The binder covers a largely helical stretch of a YscG family type III secretion protein from Shewanella, a surface where leucine and isoleucine side chains lie among polar and charged ones. It is an antibody Fv, with a heavy and a light variable domain. All structures and binding effects here are computed, and none of these antibodies has been made or assayed.

Target sequence: MNELSFQQQAALTAKLFRLGNEPEASQQLIQCLNILEQNHKNILSSVQMQQTIGLALQAQENQDWLGLADYLEYEMVALIHS

Starting Fv: VH: QVQLVQSGAEVKKPGSSVKVSCKASGYGVGLGTAHWVRQAPGQGLEWMGWIQPYSGNTQYNEKFKGRVTITADKSTSTAYMELSSLRSEDTAVYYCARLRLLVMYWGQGTTVTVSS VL: DIQMTQSPSSLSASVGDRVTITCKASQNINGLLAWYQQKPGKAPKSLISSASNLQSGVPSRFSGSGSGTDFTLTISSLQPEDFATYFCQQQYSDTYTFGQGTKVEIK

Predicted complex (target, then binder):
């Protein structure tokens, strides 16, 4: 019933990345993407969000966990609230 | 990358039920939304419904409401579609698909033949 | 449900032709429109997301355009491997309806 907002889920995920718990953080990242798909399709389709998601996934591939956390909690959240 | 493997072909009698499975592998896809789409011989694609495995939320095409049930098992990354009260018109290929970042990735399809 | 109407239902074309397929939604779908290619006996393949975003590995001769209710898939110079059925799908509402398909055949 009470699904987390994107902001809440992103904050949880970012915290886990910053604390070095990459296995749990990576799992929670998938839920961030699920929330975007279900509740924020119009923003998800925007050029800015697609570019930011691309940078976040690149950060994940490069193991830049702090950069990934910032993309989630700050960049993507800002786009949703714009 | 994303791989979706569906259960094998089924031959069913009218009035029975069929349950098709779809196992996702790679990159945690089993927690993403799973869709079911069917295609009768020589016909187009018909969206049947989706499930979000994490929340358990579902949505169904009104045409199938009451006959279709979509479920998921998060621990095995497997989604299921069960269609009851089968008729010959339900003969089709049943596809599962996963939507990721507005892109649909498809399973190989499962042929269900309903004949007396 | 959002109804998706494709035209034409089928067309005949020659290698090298410019092919245009249209898809019309019964209401504004905010550009949340995907295009798929399907060859006989195969699962659909994603070509374009969000009306105009070409998927990785899809040849540049494919392009998508449109907004609001009216969308177009264009193949600038048809190749032998492009003879297939093409479907649009809206992804705006929770019911994800498809167009009826457009079969592209050899003339």
């Amino acid at each position: 019933m009470n699904e987390l907002s994107f902001q809440q889920q992103a904050a949880l995920t970012a915290k886990l990345f910053r604390l070095g718990n990459e296995p749990e953080a990576s799992q929670q990242l998938i839920q961030c993407l699920n929330i975007l798909e279900q509740n924020h399709k119009n923003i998800l389709s925007s050029v800015q969000m697609q570019q930011t998601i691309g940078l976040a996934l690149q950060a994940q591939e490069n193991q830049d966990w702090l950069g990934l956390a910032d993309y989630l909690e700050y960049e993507m959240v800002a786009l949703i609230h714009s | 990358q994303v791989q979706l493997v569906q259960s094998g072909a089924e031959v069913k009698k009218p009035g029975s039920s069929v349950k098709v499975s779809c196992k996702a592998s790679g990159y945690g896809v089993g927690l993403g939304t799973a869709h079911w789409v069917r295609q009768a011989p020589g016909q187009g694609l018909e969206w049947m419904g989706w499930i979000q495995p994490y929340s358990g939320n579902t949505q169904y095409n009104e045409k199938f409401k009451g006959r279709v049930t979509i479920t998921a098992d998060k621990s095995t990354s497997t989604a299921y579609m069960e269609l009851s009260s089968l008729r010959s018109e339900d003969t089709a290929v049943y596809y599962c698909a996963r939507l990721r970042l507005l892109v649909m990735y498809w399973g190989q399809g499962t042929t269900v033949t309903v004949s007396s | 449900d959002i109804q998706m109407t494709q035209s034409p239902s089928s067309l005949s074309a020659s290698v090298g032709d410019r092919v245009t397929i249209t898809c019309k939604a019964s209401q504004n779908i905010n550009g949340l429109l995907a295009w798929y290619q399907q060859k006989p006996g195969k699962a659909p393949k994603s070509l374009i997301s969000s009306a105009s975003n070409l998927q990785s590995g899809v040849p540049s001769r494919f392009s998508g355009s449109g907004s609001g209710t009216d969308f177009t898939l264009t193949i600038s110079s048809l190749q032998p491997e492009d003879f297939a059925t093409y479907f649009c799908q809206q992804q705006y509402s929770d019911t994800y309806t498809f167009g009826q398909g457009t079969k592209v055949e050899i003339k």

Numbering is sequential along each chain and follows no antibody scheme. Binder residues are marked heavy or light, and unmarked residues belong to the target. Each mutant is made from the best design so far, called the reference, and compared with it.

In the starting model, heavy Y27 and the backbone of heavy L31, both in CDR-H1, hydrogen-bond to Q60 and N34 respectively. In CDR-H2, heavy Q52 lies against N34 and heavy Y54 against Q31. CDR-H3 sets heavy L101 on I53 and heavy L102 on L44 and S45. The light chain gathers around K41: light L32 rests against it, light D94 forms a salt bridge, and light Y96 and the backbone of light residues 91 to 93 supply hydrogen bonds.

Heavy T33S, in CDR-H1, is expected to hurt. The threonine only grazes N34 and Q38, and the serine mutant cannot be placed reliably on the target. Such faint contacts do not explain why losing a methyl group matters here.

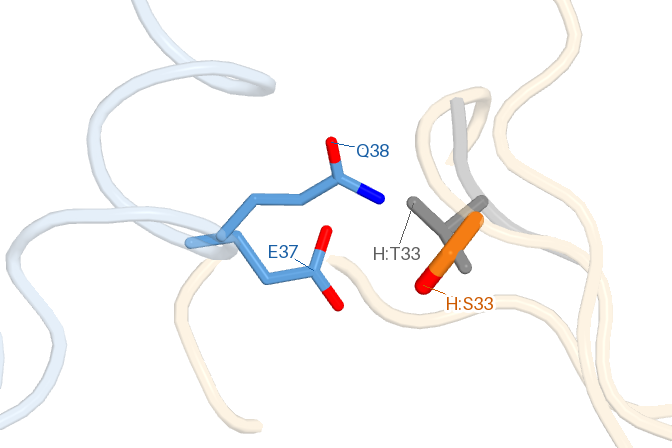
Heavy T33S near E37 and Q38, laid onto the reference pose, with the old side chain gray, the new one orange and target residues blue. Only one of the repeated predictions is pictured each time, with dashes for its possible hydrogen bonds; some don't hold up in repeat predictions, and the text doesn't count them.

With light S50L, in CDR-L2, predicted affinity is much lower. The serine just reaches S45, while the leucine leaves the binding position uncertain. A bulky nonpolar group may be a poor fit beside this small polar residue.

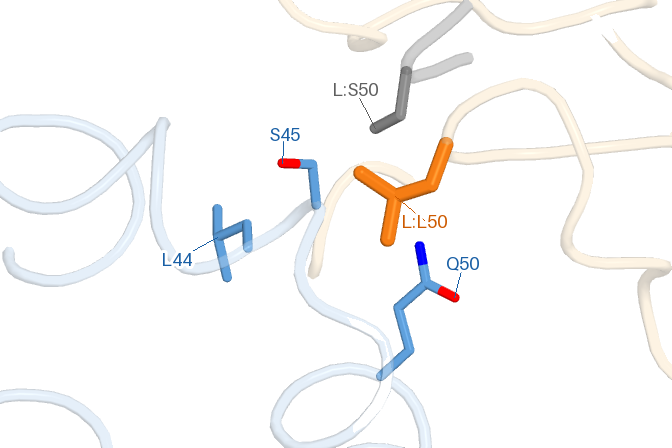
Light S50L with L44, S45 and Q50.

Heavy Y27G is predicted to be harmful. Glycine has no side chain to replace the tyrosine's hydrogen bond to Q60, and the mutant has no dependable placement. The missing bond and a more flexible CDR-H1 could both contribute.

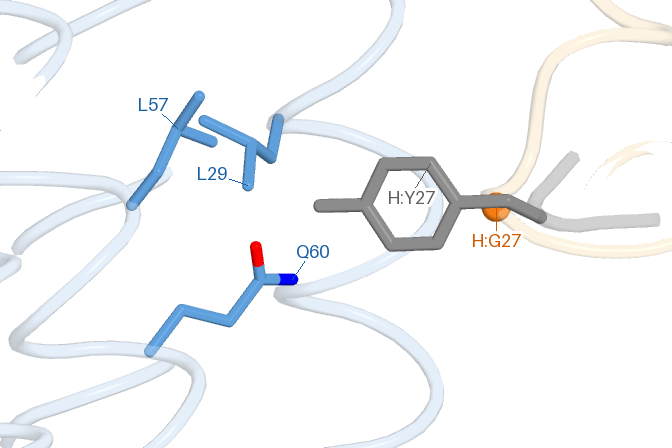
Heavy Y27G with L29, L57 and Q60.

Combining heavy L101F with light S50F, Y92F and Y96D is expected to hurt badly. In the reference, heavy L101 covers I53, light S50 skims S45, and light Y92 (through its backbone) and light Y96 hydrogen-bond to K41. The mutant's arrangement is too uncertain to show new contacts, and no single mutation can be blamed.

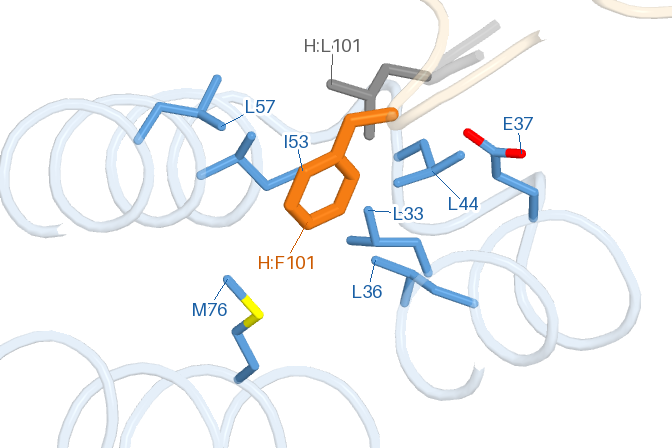
Heavy L101F with L33, L36, E37, L44, I53, L57 and M76.

For heavy L31R, predicted affinity is far lower. The leucine's backbone hydrogen-bonds to N34, a bond arginine could also make in principle, yet the mutant finds no clear seat on the target. The long, charged side chain is the likely problem, since this part of CDR-H1 lies near the nonpolar I30.

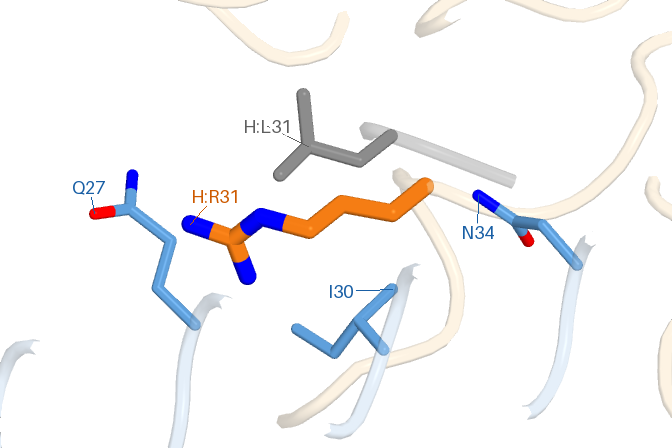
Heavy L31R, laid onto the reference pose, with Q27, I30 and N34.

Heavy G28M is predicted to be very helpful. The glycine hardly reaches I30, whereas methionine extends from CDR-H1 to lie against L33 and L57. Heavy L31 also settles onto I30, and heavy Q52 gains a hydrogen bond to N34. The flexible nonpolar side chain probably buries hydrophobic surface that glycine leaves open. This mutant becomes the reference.

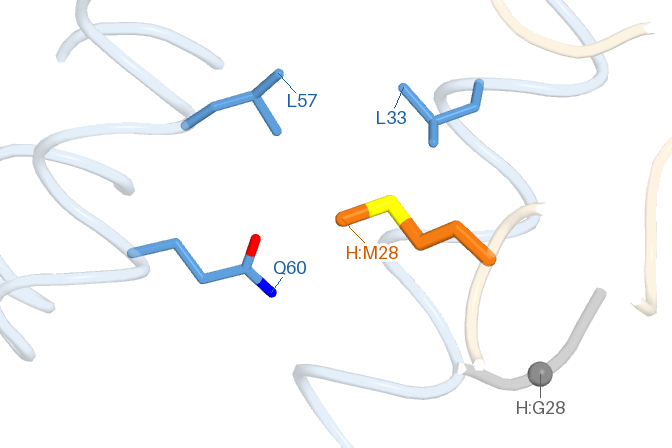
Heavy G28M with L33, L57 and Q60, the old binder laid onto the new pose.

Together, heavy Q52S, heavy R100L, light N53T and light Q91F leave predicted affinity about the same. Heavy S52 loses the glutamine's hydrogen bond to N34. In CDR-H3, heavy R100 lies against L33 and E37, hydrogen-bonds to N34 and forms a salt bridge with E37, but the leucine merely brushes E37. Light T53 gives up a faint contact with Q50, and light F91 keeps the backbone bond to K41.

The binder also shifts. The backbones of heavy G30 and G32 bond to N34 and heavy L31 meets L33, while heavy Y27, M28 and L101 come away from I30, L33 and I53 respectively. Gains and losses may roughly cancel, and the reference stays as it is.

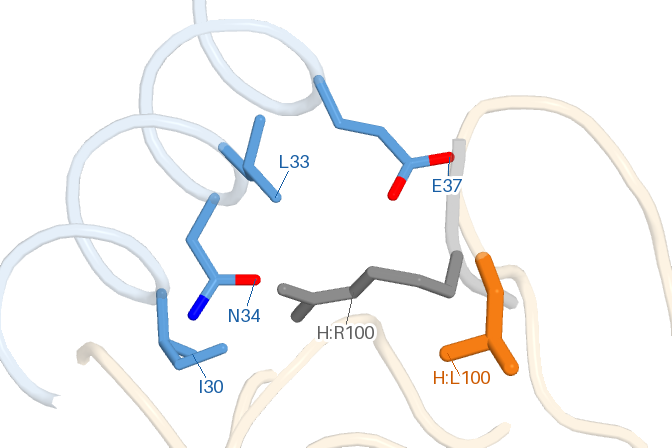
Heavy R100L with I30, L33, N34 and E37.

Predicted affinity is lower with heavy L31A. Leucine sits firmly against I30, while alanine makes only glancing contact with I30, L33 and N34. Heavy Y27 moves from I30 to Q60, and heavy R100 lets go of L33 and N34. New contacts from heavy M28 to L29 and from the heavy G32 backbone to N34 apparently do not compensate. Taken with the arginine result, this suggests the position needs nonpolar bulk.

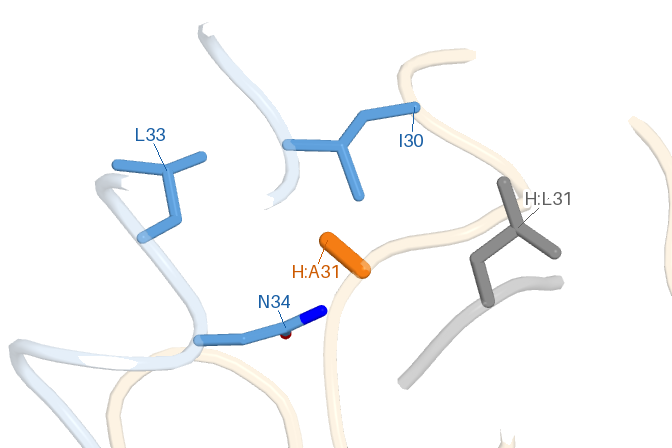
Heavy L31A with I30, L33 and N34.

Heavy L101Y is expected to hurt considerably. Like the leucine, the tyrosine contacts I53 and bonds to E37 through its backbone, and it reaches L33 as well. But the binder shifts: although heavy L99 meets E37, heavy M28 and R100 lose L33, and heavy Y27 loses I30. The larger ring seems to win its extra contact by displacing its neighbours.

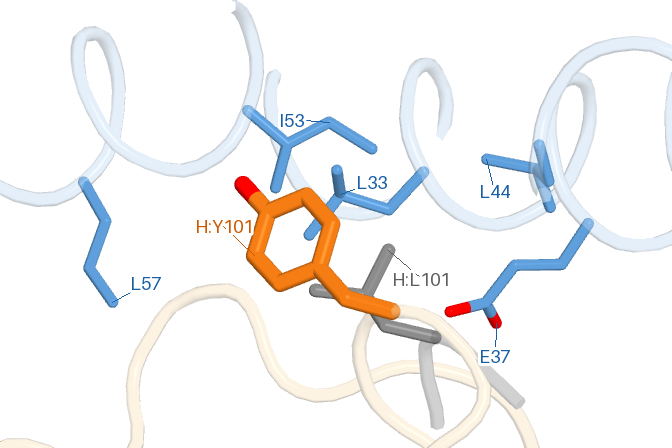
Heavy L101Y with L33, E37, L44, I53 and L57.

With heavy R100Q, predicted affinity is higher. The arginine's salt bridge to E37, hydrogen bond to N34 and contact with L33 all go, and the glutamine only skims E37. Meanwhile the heavy G30 backbone bonds to N34 and heavy L31 moves from I30 onto L33 and N34; heavy Y27 loses I30, and heavy L101 loses I53.

Removing the arginine may let CDR-H1 fit more closely around N34. A similar rearrangement accompanies heavy R100L, though that mutant's other changes obscure the comparison. A salt bridge can be worth less than it looks, since both charges must shed water to form it. Heavy R100Q is carried into the reference.

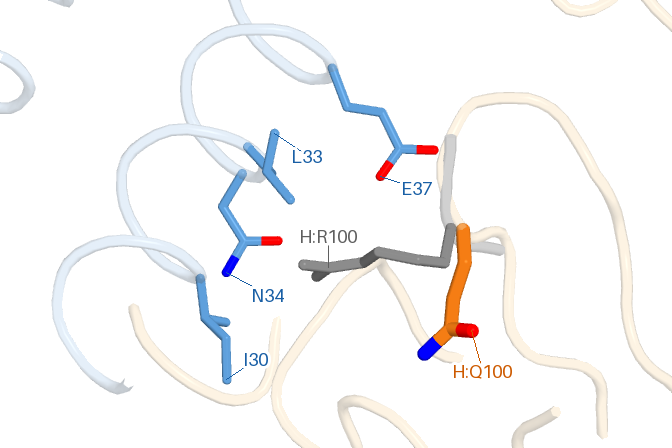
Heavy R100Q with I30, L33, N34 and E37.

Heavy T33I is predicted to be very harmful. Threonine and isoleucine both make only marginal contact with E37, so the contacts offer no explanation. One possibility is that a larger side chain without a hydroxyl sits poorly beside the carboxylate.

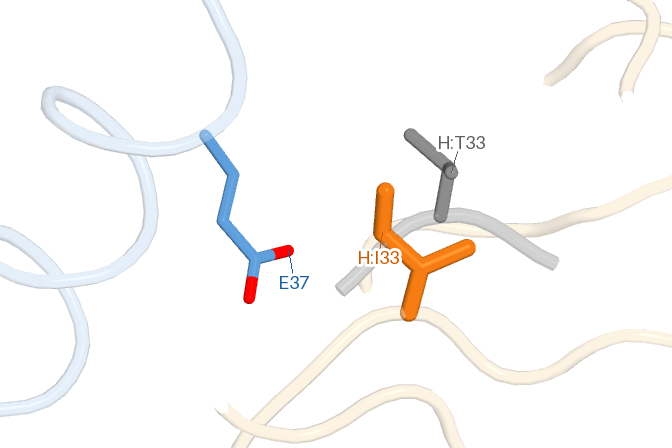
Heavy T33I beside E37.

Heavy T33S, made this time in a reference containing heavy M28 and Q100, is predicted to be harmless, with no clear gain. Serine grazes E37 just as threonine does. Heavy Q52 gains contact with N34 and the light S93 backbone bonds to K41, while heavy M28 loses L33. The mutation is not kept, but the contrast with its effect in the starting design suggests that its cost depends on the surrounding residues.

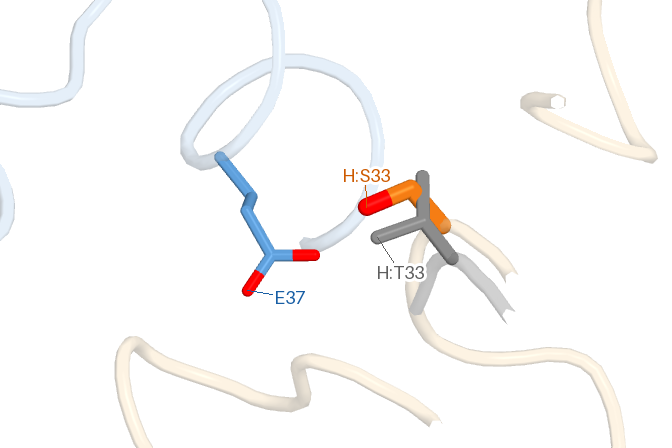
Heavy T33S beside E37.

Light N53R, in CDR-L2, makes little difference to predicted affinity. The longer arginine lies against Q50, which asparagine scarcely reaches. Contact between flexible polar side chains may be worth little on its own, and the reference is unchanged.

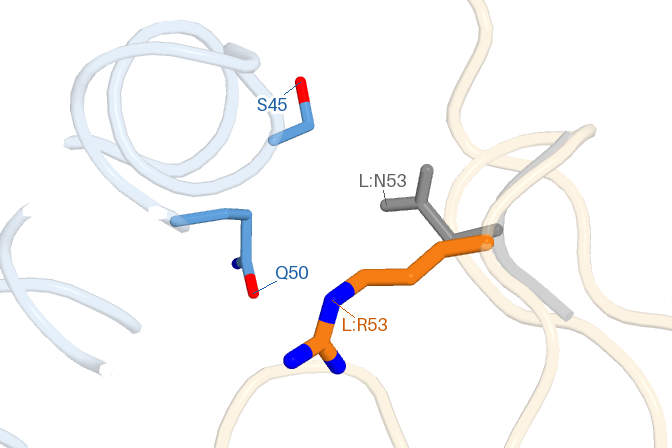
Light N53R with S45 and Q50.

Light Y92L, in CDR-L3, is expected neither to help nor to hurt. The tyrosine has only a slight contact with K41 in this reference, and the leucine hydrogen-bonds to it through the backbone. The aromatic ring appears dispensable, but the mutation is not carried forward.

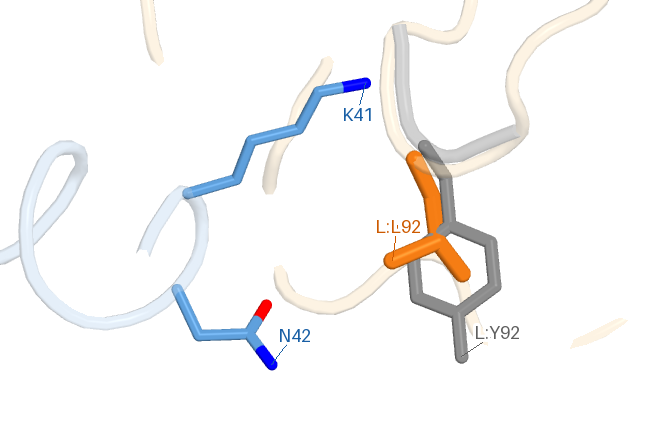
Light Y92L with K41 and N42.

Predicted affinity is essentially unchanged by heavy Y54F. Both rings rest against Q31, which suggests that the hydroxyl adds little to this CDR-H2 contact. The reference keeps its tyrosine.

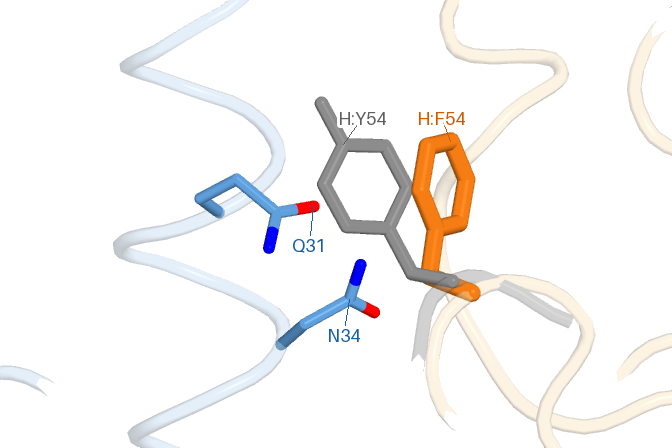
Heavy Y54F with Q31 and N34.

Heavy M28V is expected to hurt a great deal. In this reference the methionine lies against L29 and L33. Valine contacts I30 instead, and heavy L31 loses its contact with N34. Being nonpolar is evidently not enough: like glycine, the short, branched valine probably lacks the reach this position needs.

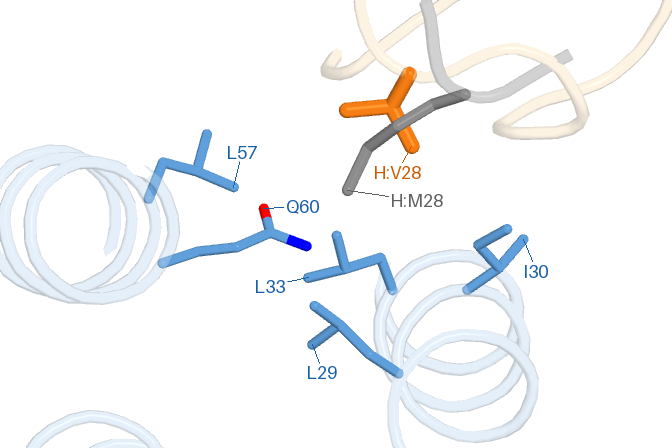
Heavy M28V with L29, I30, L33, L57 and Q60.

For heavy L31V, G32F and L102E combined with light Q91D, predicted affinity is much lower. The original residues span the interface, with heavy L31 on L33 and N34, heavy L102 on L44 and S45, and backbone bonds from heavy G32 to N34 and from light Q91 to K41. The mutant has no trustworthy binding position. Crowding near N34 and a charge beside L44 are plausible causes, but the mutations' effects cannot be separated.

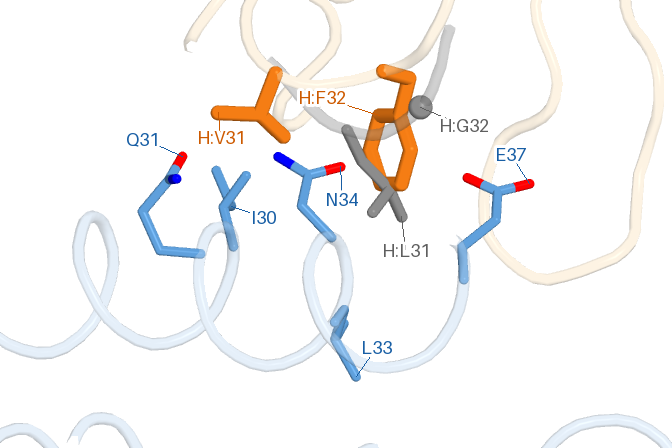
Heavy L31V and G32F, laid onto the reference pose, with I30, Q31, L33, N34 and E37.

Heavy T33S together with light L32V, N53R and Y92N is predicted to be helpful. Where threonine only grazes E37, heavy S33 now hydrogen-bonds to it through both backbone and side chain. Light V32 keeps the leucine's contact with K41 and adds S45, light R53 closes the gap to Q50, and light N92 brushes N42 as well as K41. Elsewhere heavy W50 meets Q38, heavy Q52 lies against N34 and heavy L101 returns to I53. Heavy M28 loses L33, heavy L31 loses N34, and light Q91 loses its backbone bond to K41.

Heavy T33S and light N53R are each neutral alone in this reference, and the other two mutations are never tried singly, so the credit belongs to the combination. All four are kept.

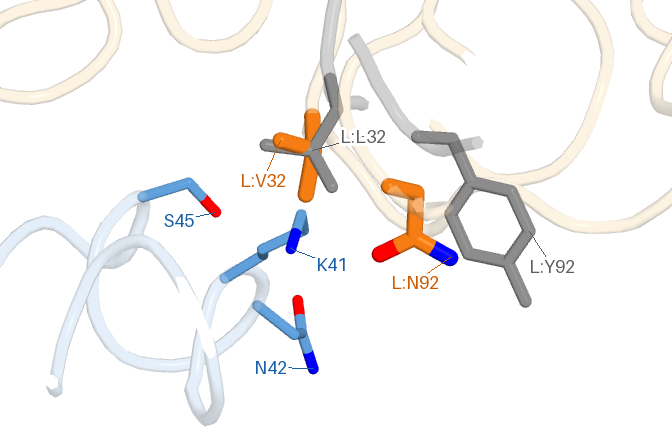
Light L32V and Y92N with K41, N42 and S45.

That mutant is the best design overall. It differs from the start by heavy G28M, T33S and R100Q and light L32V, N53R and Y92N. Its predicted affinity is much higher than that of the starting Fv, and its interface is modelled with confidence.

Final Fv: VH: QVQLVQSGAEVKKPGSSVKVSCKASGYMVGLGSAHWVRQAPGQGLEWMGWIQPYSGNTQYNEKFKGRVTITADKSTSTAYMELSSLRSEDTAVYYCARLQLLVMYWGQGTTVTVSS VL: DIQMTQSPSSLSASVGDRVTITCKASQNINGVLAWYQQKPGKAPKSLISSASRLQSGVPSRFSGSGSGTDFTLTISSLQPEDFATYFCQQQNSDTYTFGQGTKVEIK

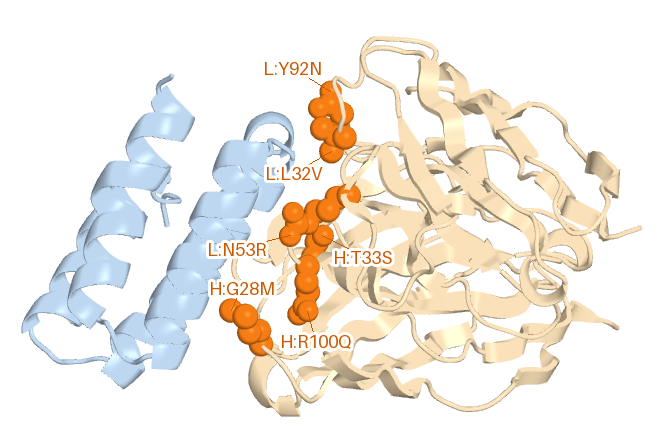
The final complex, with the target pale blue, the binder pale orange and the side chains that differ from the start as orange spheres.

On this target, the predictions favor nonpolar side chains of the right shape over I30, L33 and I53. Heavy 28 does best with a long, flexible methionine, which ends up against I30, and much worse with glycine or valine. Leucine suits heavy 31, against L33, better than alanine or arginine does. It also suits heavy 101, against L33 and I53, far better than tyrosine. Heavy L102 continues this cover onto L44 and S45, although it is never changed alone.

The polar residues are met largely by hydrogen bonds. N34 engages heavy Q52 and the backbones of heavy G30 and G32, and neutral glutamine is favored over arginine at nearby heavy 100. Beside E37, heavy 33 does best with a small hydroxyl side chain, with serine or threonine depending on context. K41 keeps its salt bridge with light D94 and its hydrogen bond with light Y96 in both the first and final models, so these are sensible to preserve. There is more latitude at heavy 54, which accepts either tyrosine or phenylalanine, and at light 53 and 92.

The predictions argue against leucine at light 50, isoleucine at heavy 33 and, at least in the starting design, glycine at heavy 27. They also warn against judging a side chain by its own contacts alone: the favored residues are those that let the neighbouring loops sit well on the target.